Client: The target is the RusA family crossover junction endodeoxyribonuclease from Delftia.

Target sequence: MTQPVTIVLPYPVSANRYWQTRVIRKGATHMALTYVSAEAKAFKEKVGWLARAAGVQAPIKGRFNLAITLHPHRPKDADRRIRRDPHEWEDTVQCIDLDNASKVSIDALKGIVFEDDGWAWEIVSRRGEPVEGGKLVVTITPRVVANAPVPEQGDLLGALA

Starting minibinder: EGELDDEYFKVKFGYEKDKKKKKLTLEVGLRLKNSKNPISAYLKIEVDKNGNLKVDLDATFSDADLSKEEKESLDELIEKFKDYAKELHKKQ

Folding the sequences together gives this model.
Amino acid sequence: MTQPVTIVLPYPVSANRYWQTRVIRKGATHMALTYVSAEAKAFKEKVGWLARAAGVQAPIKGRFNLAITLHPHRPKDADRRIRRDPHEWEDTVQCIDLDNASKVSIDALKGIVFEDDGWAWEIVSRRGEPVEGGKLVVTITPRVVANAPVPEQGDLLGALA
Amino acid sequence: EGELDDEYFKVKFGYEKDKKKKKLTLEVGLRLKNSKNPISAYLKIEVDKNGNLKVDLDATFSDADLSKEEKESLDELIEKFKDYAKELHKKQ
């Protein structure tokens, strides 16, 4: 993948519903295990099919830029709120936290559009305008560098050794 | 595990059978072609042991975001996938 890909997703599951903690038995002791909830698994399945429909064939293995726009649910009384305060009405619209939406988005995209989020060069998150039903728009851009597909230097040394 | 290239939508889909529970799950990702606004929908069709369908459409658009032709194509695709899900379930 050498071109930016934009994936339009449904409004994300909040982080506290995405990950859950369970106490499990390990030998004679107990430990806390953080796991992906059923809601989160369903969201990841949607992301997978929507990414494929957007043209994603394989994850990016190198550096990438990630842009996230979270569109809140447009409230049913939005027209009334706009008439009351056209400049500030959006401040009244409920929305999950951007950093939580970013964490959920990054996790759901992992293994689908990129292999390792540790290779992200830039991550930008923003709130967009409220829309009916809400949505999440994600753009992933491969970061093209001159040495990105360079064979390992150690391969030559290792082969001679 | 399939794809369609409809006039208005790119479509990717797959299904899974649960033979013990006699259930079928069909999942469909749809992306509107040639649109300045990225528009997508996720369709999930479940067929229970009795042949009853549960249809769930999770769309990132309102009706106003689609042309008349695009909406008609989407409705036709949904009906085609409902029929496909029934046929897949019927084989088991």
């Amino acid at each position: 993948m050498t071109q930016p890909v934009t994936i339009v997703l449904p409004y994300p599951v909040s982080a506290n519903r995405y990950w859950q903690t369970r106490v499990i038995r390990k030998g004679a002791t107990h430990m806390a295990l953080t796991y992906v909830s059923a809601e989160a698994k369903a969201f990841k399945e949607k992301v997978g099919w929507l990414a494929r429909a957007a043209g994603v064939q394989a994850p990016i293995k190198g550096r990438f830029n990630l842009a996230i726009t979270l569109h809140p649910h447009r409230p049913k009384d939005a027209d009334r709120r706009i008439r009351r305060d056209p400049h500030e009405w959006e401040d009244t619209v409920q929305c999950i936290d951007l950093d939580n939406a970013s964490k959920v988005s990054i996790d759901a995209l992992k293994g689908i559009v990129f292999e390792d989020d540790g290779w992200a060069w830039e991550i930008v998150s923003r709130r967009g305008e409220p829309v009916e039903g809400g949505k999440l728009v994600v753009t992933i851009t491969p970061r093209v560098v001159a040495n990105a597909p360079v064979p390992e230097q150690g391969d030559l040394l290792g082969a001679l050794a | 595990e399939g794809e369609l290239d409809d006039e208005y939508f790119k479509v990717k889909f797959g299904y899974e059978k649960d033979k013990k529970k006699k259930k079928l799950t069909l999942e469909v990702g749809l992306r509107l072609k040639n649109s300045k606004n990225p528009i997508s929908a996720y369709l999930k069709i479940e067929v229970d042991k009795n042949g009853n369908l549960k249809v769930d459409l999770d769309a990132t658009f309102s009706d106003a975001d689609l042309s008349k032709e695009e909406k008609e194509s989407l409705d036709e695709l949904i009906e085609k996938f409902k029929d496909y899900a029934k046929e897949l379930h019927k084989k088991q």

Consultant: All structures and binding changes here are computed predictions, not measurements.

Client: The first trial swaps the binder's Tyr42 to Met, in strand 4. What happens?

Consultant: It is expected to hurt badly. Tyr42 rests against Lys46, Trp49 and Leu50 on a target helix, and with Met no reliable binding arrangement emerges. A flexible chain probably cannot replace the broad ring. The starting design stays.

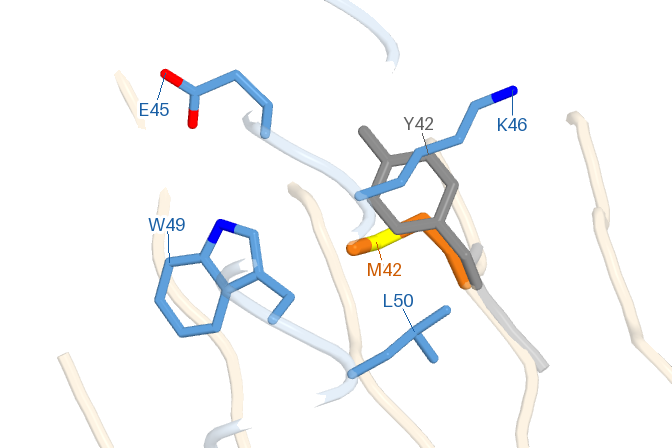
Tyr42 to Met, overlaid on the earlier pose near Glu45, Lys46, Trp49 and Leu50, with the old side chain gray, the new orange and target residues blue. Throughout, dashed lines are the polar contacts of just the one model drawn; the discussion ignores those that don't recur across predictions.

Client: What about Ile39 to Ser, in a binder loop?

Consultant: Predicted binding is improved, making this the best design so far. Either residue only grazes the target's Val8. However, the binder's Pro38 gains a backbone hydrogen bond to the target's Lys135, while Tyr42 loses touch with Leu50. Serine may let the loop settle differently.

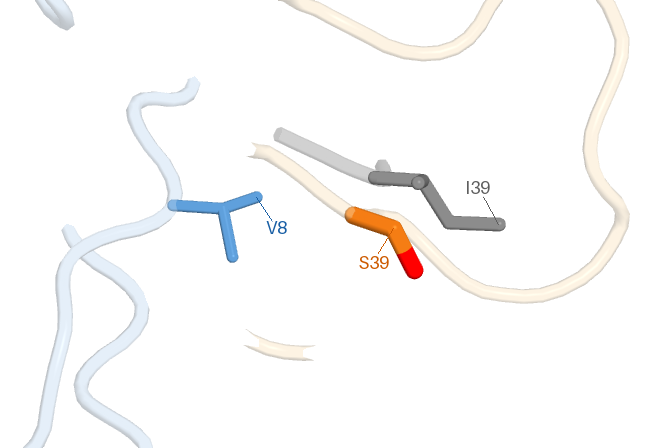
Ile39 to Ser, beside the target's Val8.

Client: And Tyr42 to Gln with Asp58 to Tyr?

Consultant: This is a far poorer predicted binder, with no dependable pose, so both swaps are dropped. They remove the ring lying on the target's Lys46 and Trp49, and Asp58's salt bridge to Lys46. Losing Tyr42 again is suspicious, but this trial cannot divide the blame.

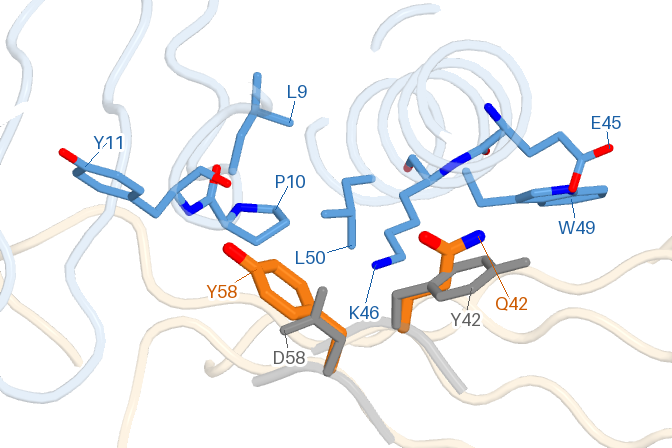
Tyr42 to Gln and Asp58 to Tyr, overlaid on the earlier pose near the target's Pro10, Lys46 and Trp49.

Client: How does Gly29 to Phe with Ser39 to Phe fare?

Consultant: The predicted effect is strongly negative, and neither is kept. Gly29, in strand 3, barely reaches the target's Trp49, Leu50 and Ala53, and Ser39 skims Val8. The variant has no convincing pose; perhaps one or both rings lack room.

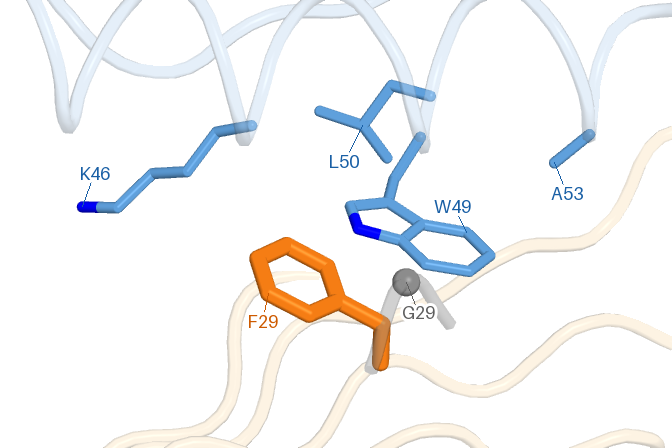
Gly29 to Phe, near the target's Trp49, Leu50 and Ala53.

Client: What does Glu27 to Met do in strand 3?

Consultant: It is expected to help, and becomes the best design so far. Glu27 hydrogen-bonds to the target's Trp49 but sits near the target's negatively charged Glu45. Met gives up that bond and still lies against Trp49, while Tyr42 now touches and hydrogen-bonds to Glu45. Relief of charge repulsion is a plausible explanation.

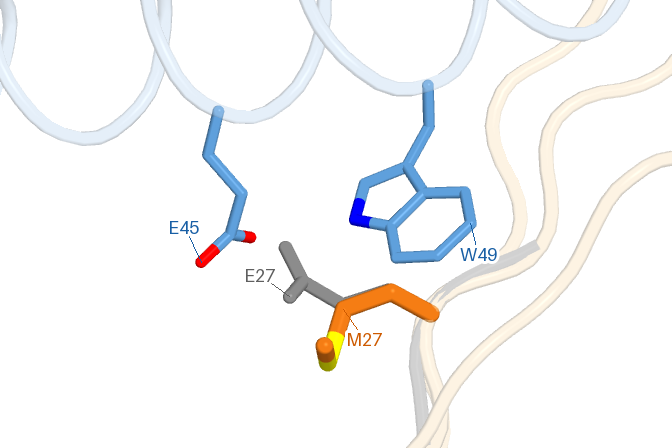
Glu27 to Met, with the target's Glu45 and Trp49.

Client: Next is Lys12 to Gln with Gly14 to Ala, both in strand 2.

Consultant: Predicted binding is sharply reduced, so we discard them. Gln retains Lys12's contacts with the target's Trp49, Arg52 and Ala53. Ala14 meets Trp49 more fully than glycine does, and the binder's Ser40 gains contact with Leu50. These contacts don't explain the drop.

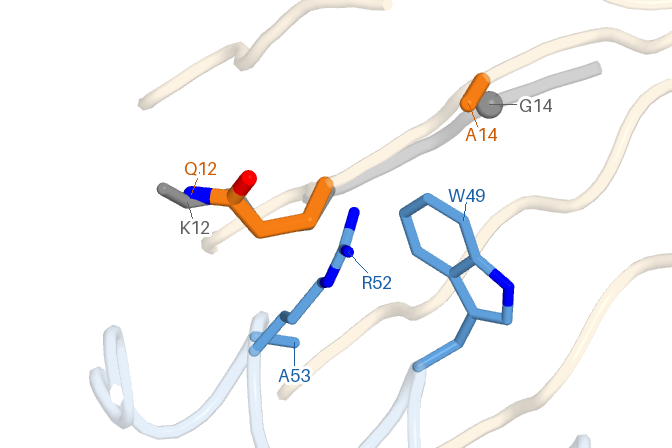
Lys12 to Gln and Gly14 to Ala, near the target's Trp49, Arg52 and Ala53.

Client: And Glu1 to Gly, at the binder's N-terminus?

Consultant: Predicted binding is essentially unchanged, and Glu1 stays. Glycine loses its contact with the target's Trp49 and its salt bridge to Arg52. An ion pair at a chain end may be too exposed to contribute much.

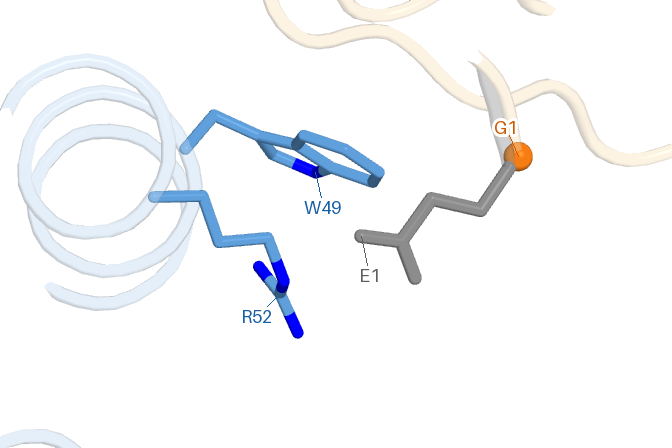
Glu1 to Gly, with the target's Trp49 and Arg52.

Client: What about Ser40 to Phe, in strand 4?

Consultant: That is expected to hurt, and is not kept. Phe reaches the target's Ile7, Val8, Leu50 and Ala54, but serine's hydrogen bond to the Val8 backbone disappears. So do the bonds from the binder's Arg31 to Thr6 and Pro38 to Lys135, and Thr60's contact with Lys135. The ring seems to gain hydrophobic contact by disturbing the fit along the target's strands.

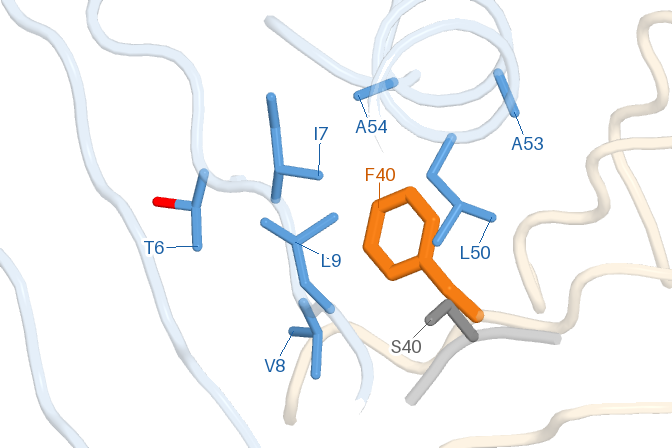
Ser40 to Phe, among the target's Ile7, Val8, Leu50 and Ala54.

Client: Suppose we swap Ser39 to Trp and Thr60 to Tyr, both in loops.

Consultant: The result is a much poorer predicted binder, and we leave it behind. Trp39 finds no lasting contact, and Tyr60 meets the target's Pro10 and Leu50 instead of Val8 and Lys135. The binder's Pro38 trades its Lys135 hydrogen bond for contact with Val8, while Ser40 loses contact with Val8, and Asp58 with Pro10. The added bulk may shift this whole edge.

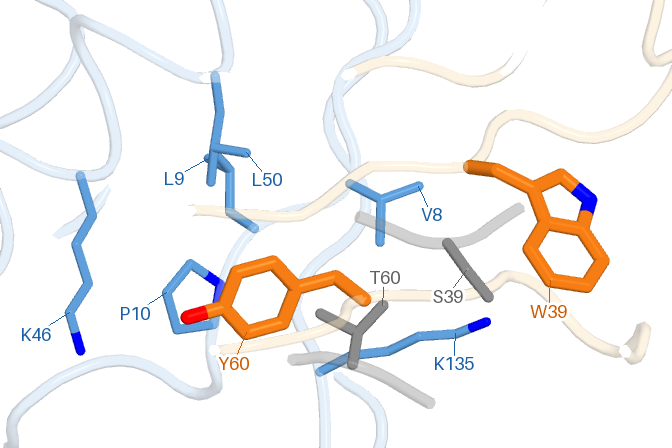
Ser39 to Trp and Thr60 to Tyr, near the target's Val8, Pro10, Leu50 and Lys135.

Client: How about Lys12 to Ala with Phe13 to Tyr?

Consultant: The predicted effect is positive, and the pair enters the best design so far. Ala12 keeps the target's Arg52 and Ala53 but no longer reaches Trp49. Tyr13, like Phe, only brushes Trp49, and the binder's Asp58 leaves Pro10. Removing a positive charge near Arg52 could help, yet the Gln12 variant also removed it and fared badly alongside Ala14. Neither swap can take the credit alone.

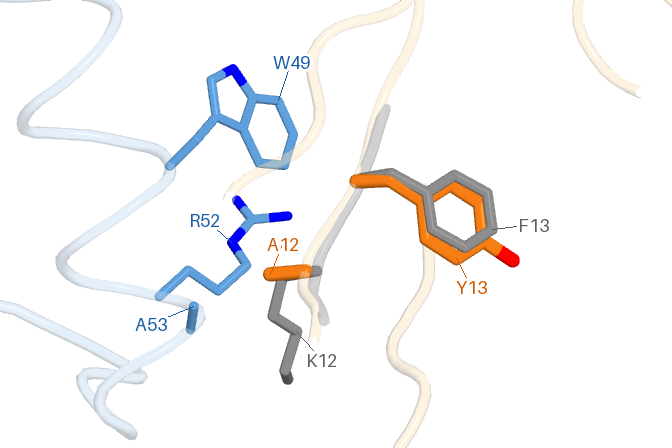
Lys12 to Ala and Phe13 to Tyr, near the target's Trp49, Arg52 and Ala53.

Client: What does Lys10 to Arg do in strand 2?

Consultant: Predicted binding holds about level, so Lys10 remains. Arg makes fuller contact with the target's Ala53, but a methyl group offers its charge no partner.

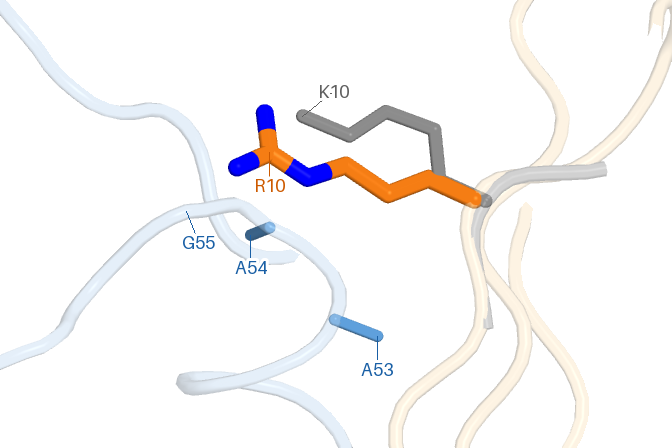
Lys10 to Arg, near the target's Ala53, Ala54 and Gly55.

Client: And Glu3 to Tyr, in strand 1?

Consultant: The predicted effect is negligible, and it is not adopted. Glu3 hardly reaches the target's Arg52 and Gln57, whereas Tyr lies against Arg52. Rings can pair well with arginine, but this contact apparently adds little.

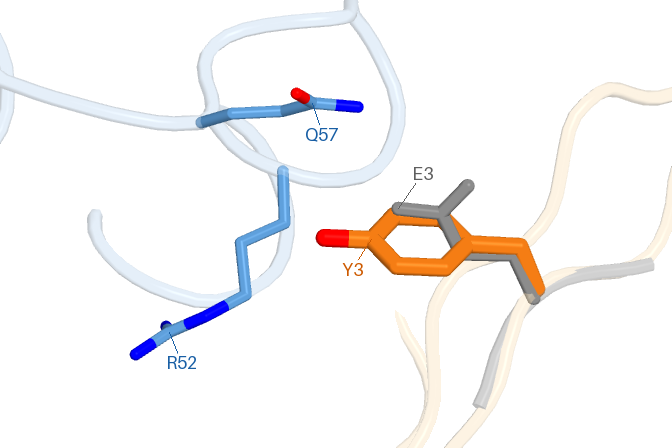
Glu3 to Tyr, with the target's Arg52 and Gln57.

Client: What about Leu30 to Phe, in strand 3?

Consultant: It is expected neither to help nor to hurt, so Leu stays. Both make only glancing contact with the target's Leu50 and Ala53, suggesting the side chain points away.

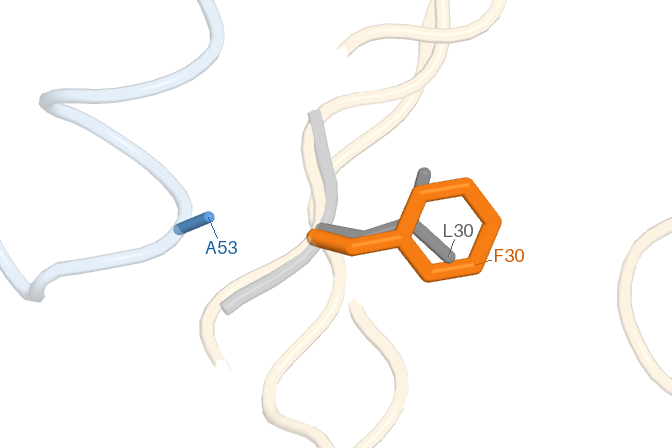
Leu30 to Phe, near the target's Ala53.

Client: And Lys10 to Arg together with Arg31 to Asn?

Consultant: Predicted binding barely moves, and neither is carried forward. Arg10 again leans on the target's Ala53. Asn31, in strand 3, loses arginine's hydrogen bond to the Thr6 backbone but touches Ala54 as well as Ala53. Since Arg10 alone is neutral, that bond looks dispensable.

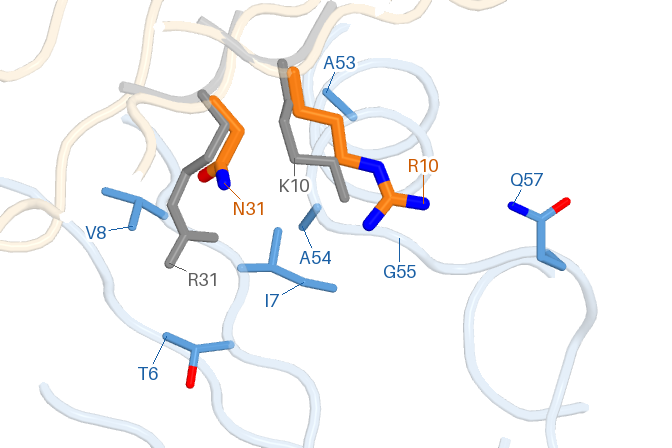
Lys10 to Arg and Arg31 to Asn, near the target's Thr6, Ala53 and Ala54.

Client: How does Asp58 to Val fare, in strand 5?

Consultant: It is a similar predicted binder, so Asp remains. Val loses the salt bridge to the target's Lys46 and only grazes that residue and Pro10. The bridge seems optional, which points toward losing Tyr42 in the earlier double swap, though Tyr58's bulk could also matter.

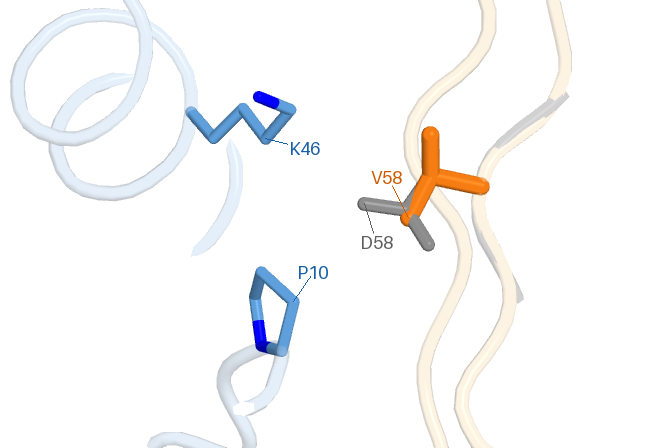
Asp58 to Val, with the target's Pro10 and Lys46.

Client: And Glu87 to Lys, in the binder's helix?

Consultant: Predicted binding is about the same, and Glu stays. Neither residue has steady contact with the target, which probably explains why reversing the charge matters so little.

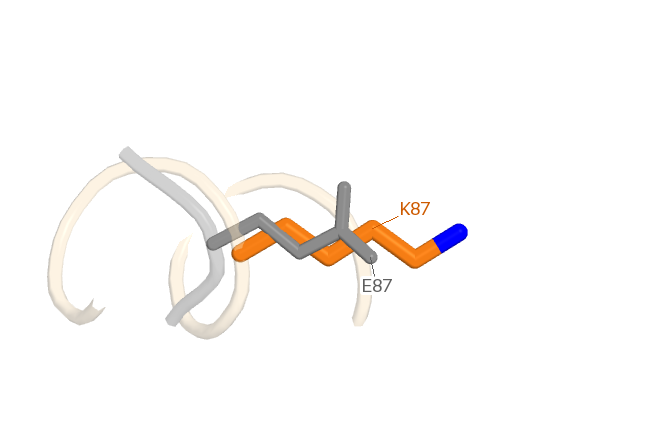
Glu87 to Lys, with no target residue close enough to draw.

Client: Which design comes out best overall?

Consultant: The one combining Ile39 to Ser, Glu27 to Met, Lys12 to Ala and Phe13 to Tyr. It is a far better predicted binder than the start, with a confidently modelled interface.

Final sequence: EGELDDEYFKVAYGYEKDKKKKKLTLMVGLRLKNSKNPSSAYLKIEVDKNGNLKVDLDATFSDADLSKEEKESLDELIEKFKDYAKELHKKQ

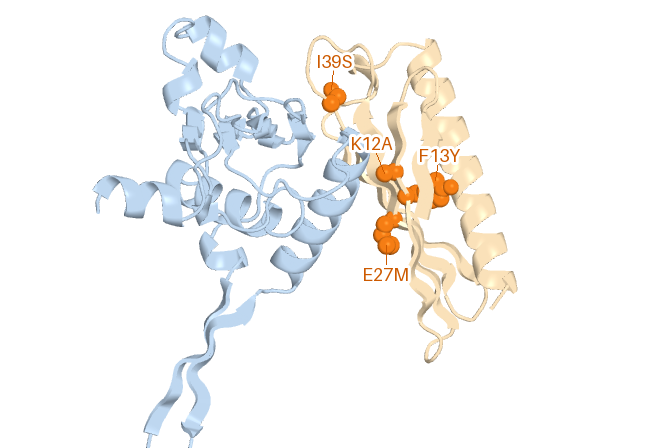
The final complex, with the target pale blue, the binder pale orange and side chains differing from the start as orange spheres.

Client: So what does this target want from a binder?

Consultant: Against the target's helix, the predictions favor tyrosine at binder position 42, covering Lys46 and Trp49 and hydrogen-bonding to Glu45. They prefer uncharged, hydrophobic Met27 beside Trp49 to an acid near Glu45, which forms a salt bridge with the binder's Lys44. Ala12, against Arg52 and Ala53, is favored together with Tyr13.

Along the target's strands, they favor small polar residues: Ser40 bonding to the Val8 backbone, and Ser39 beside Pro38, whose backbone bonds to Lys135. Thr60 rests on Val8 and Lys135. Binder positions 1, 3, 10, 30, 31, 58 and 87 appear to tolerate some change.

The predictions argue against replacing Tyr42, putting a large ring at 40, or pairing Gln12 with Ala14. Aromatic pairs at 29 and 39, or 39 and 60, are also disfavored, although their separate effects are unknown.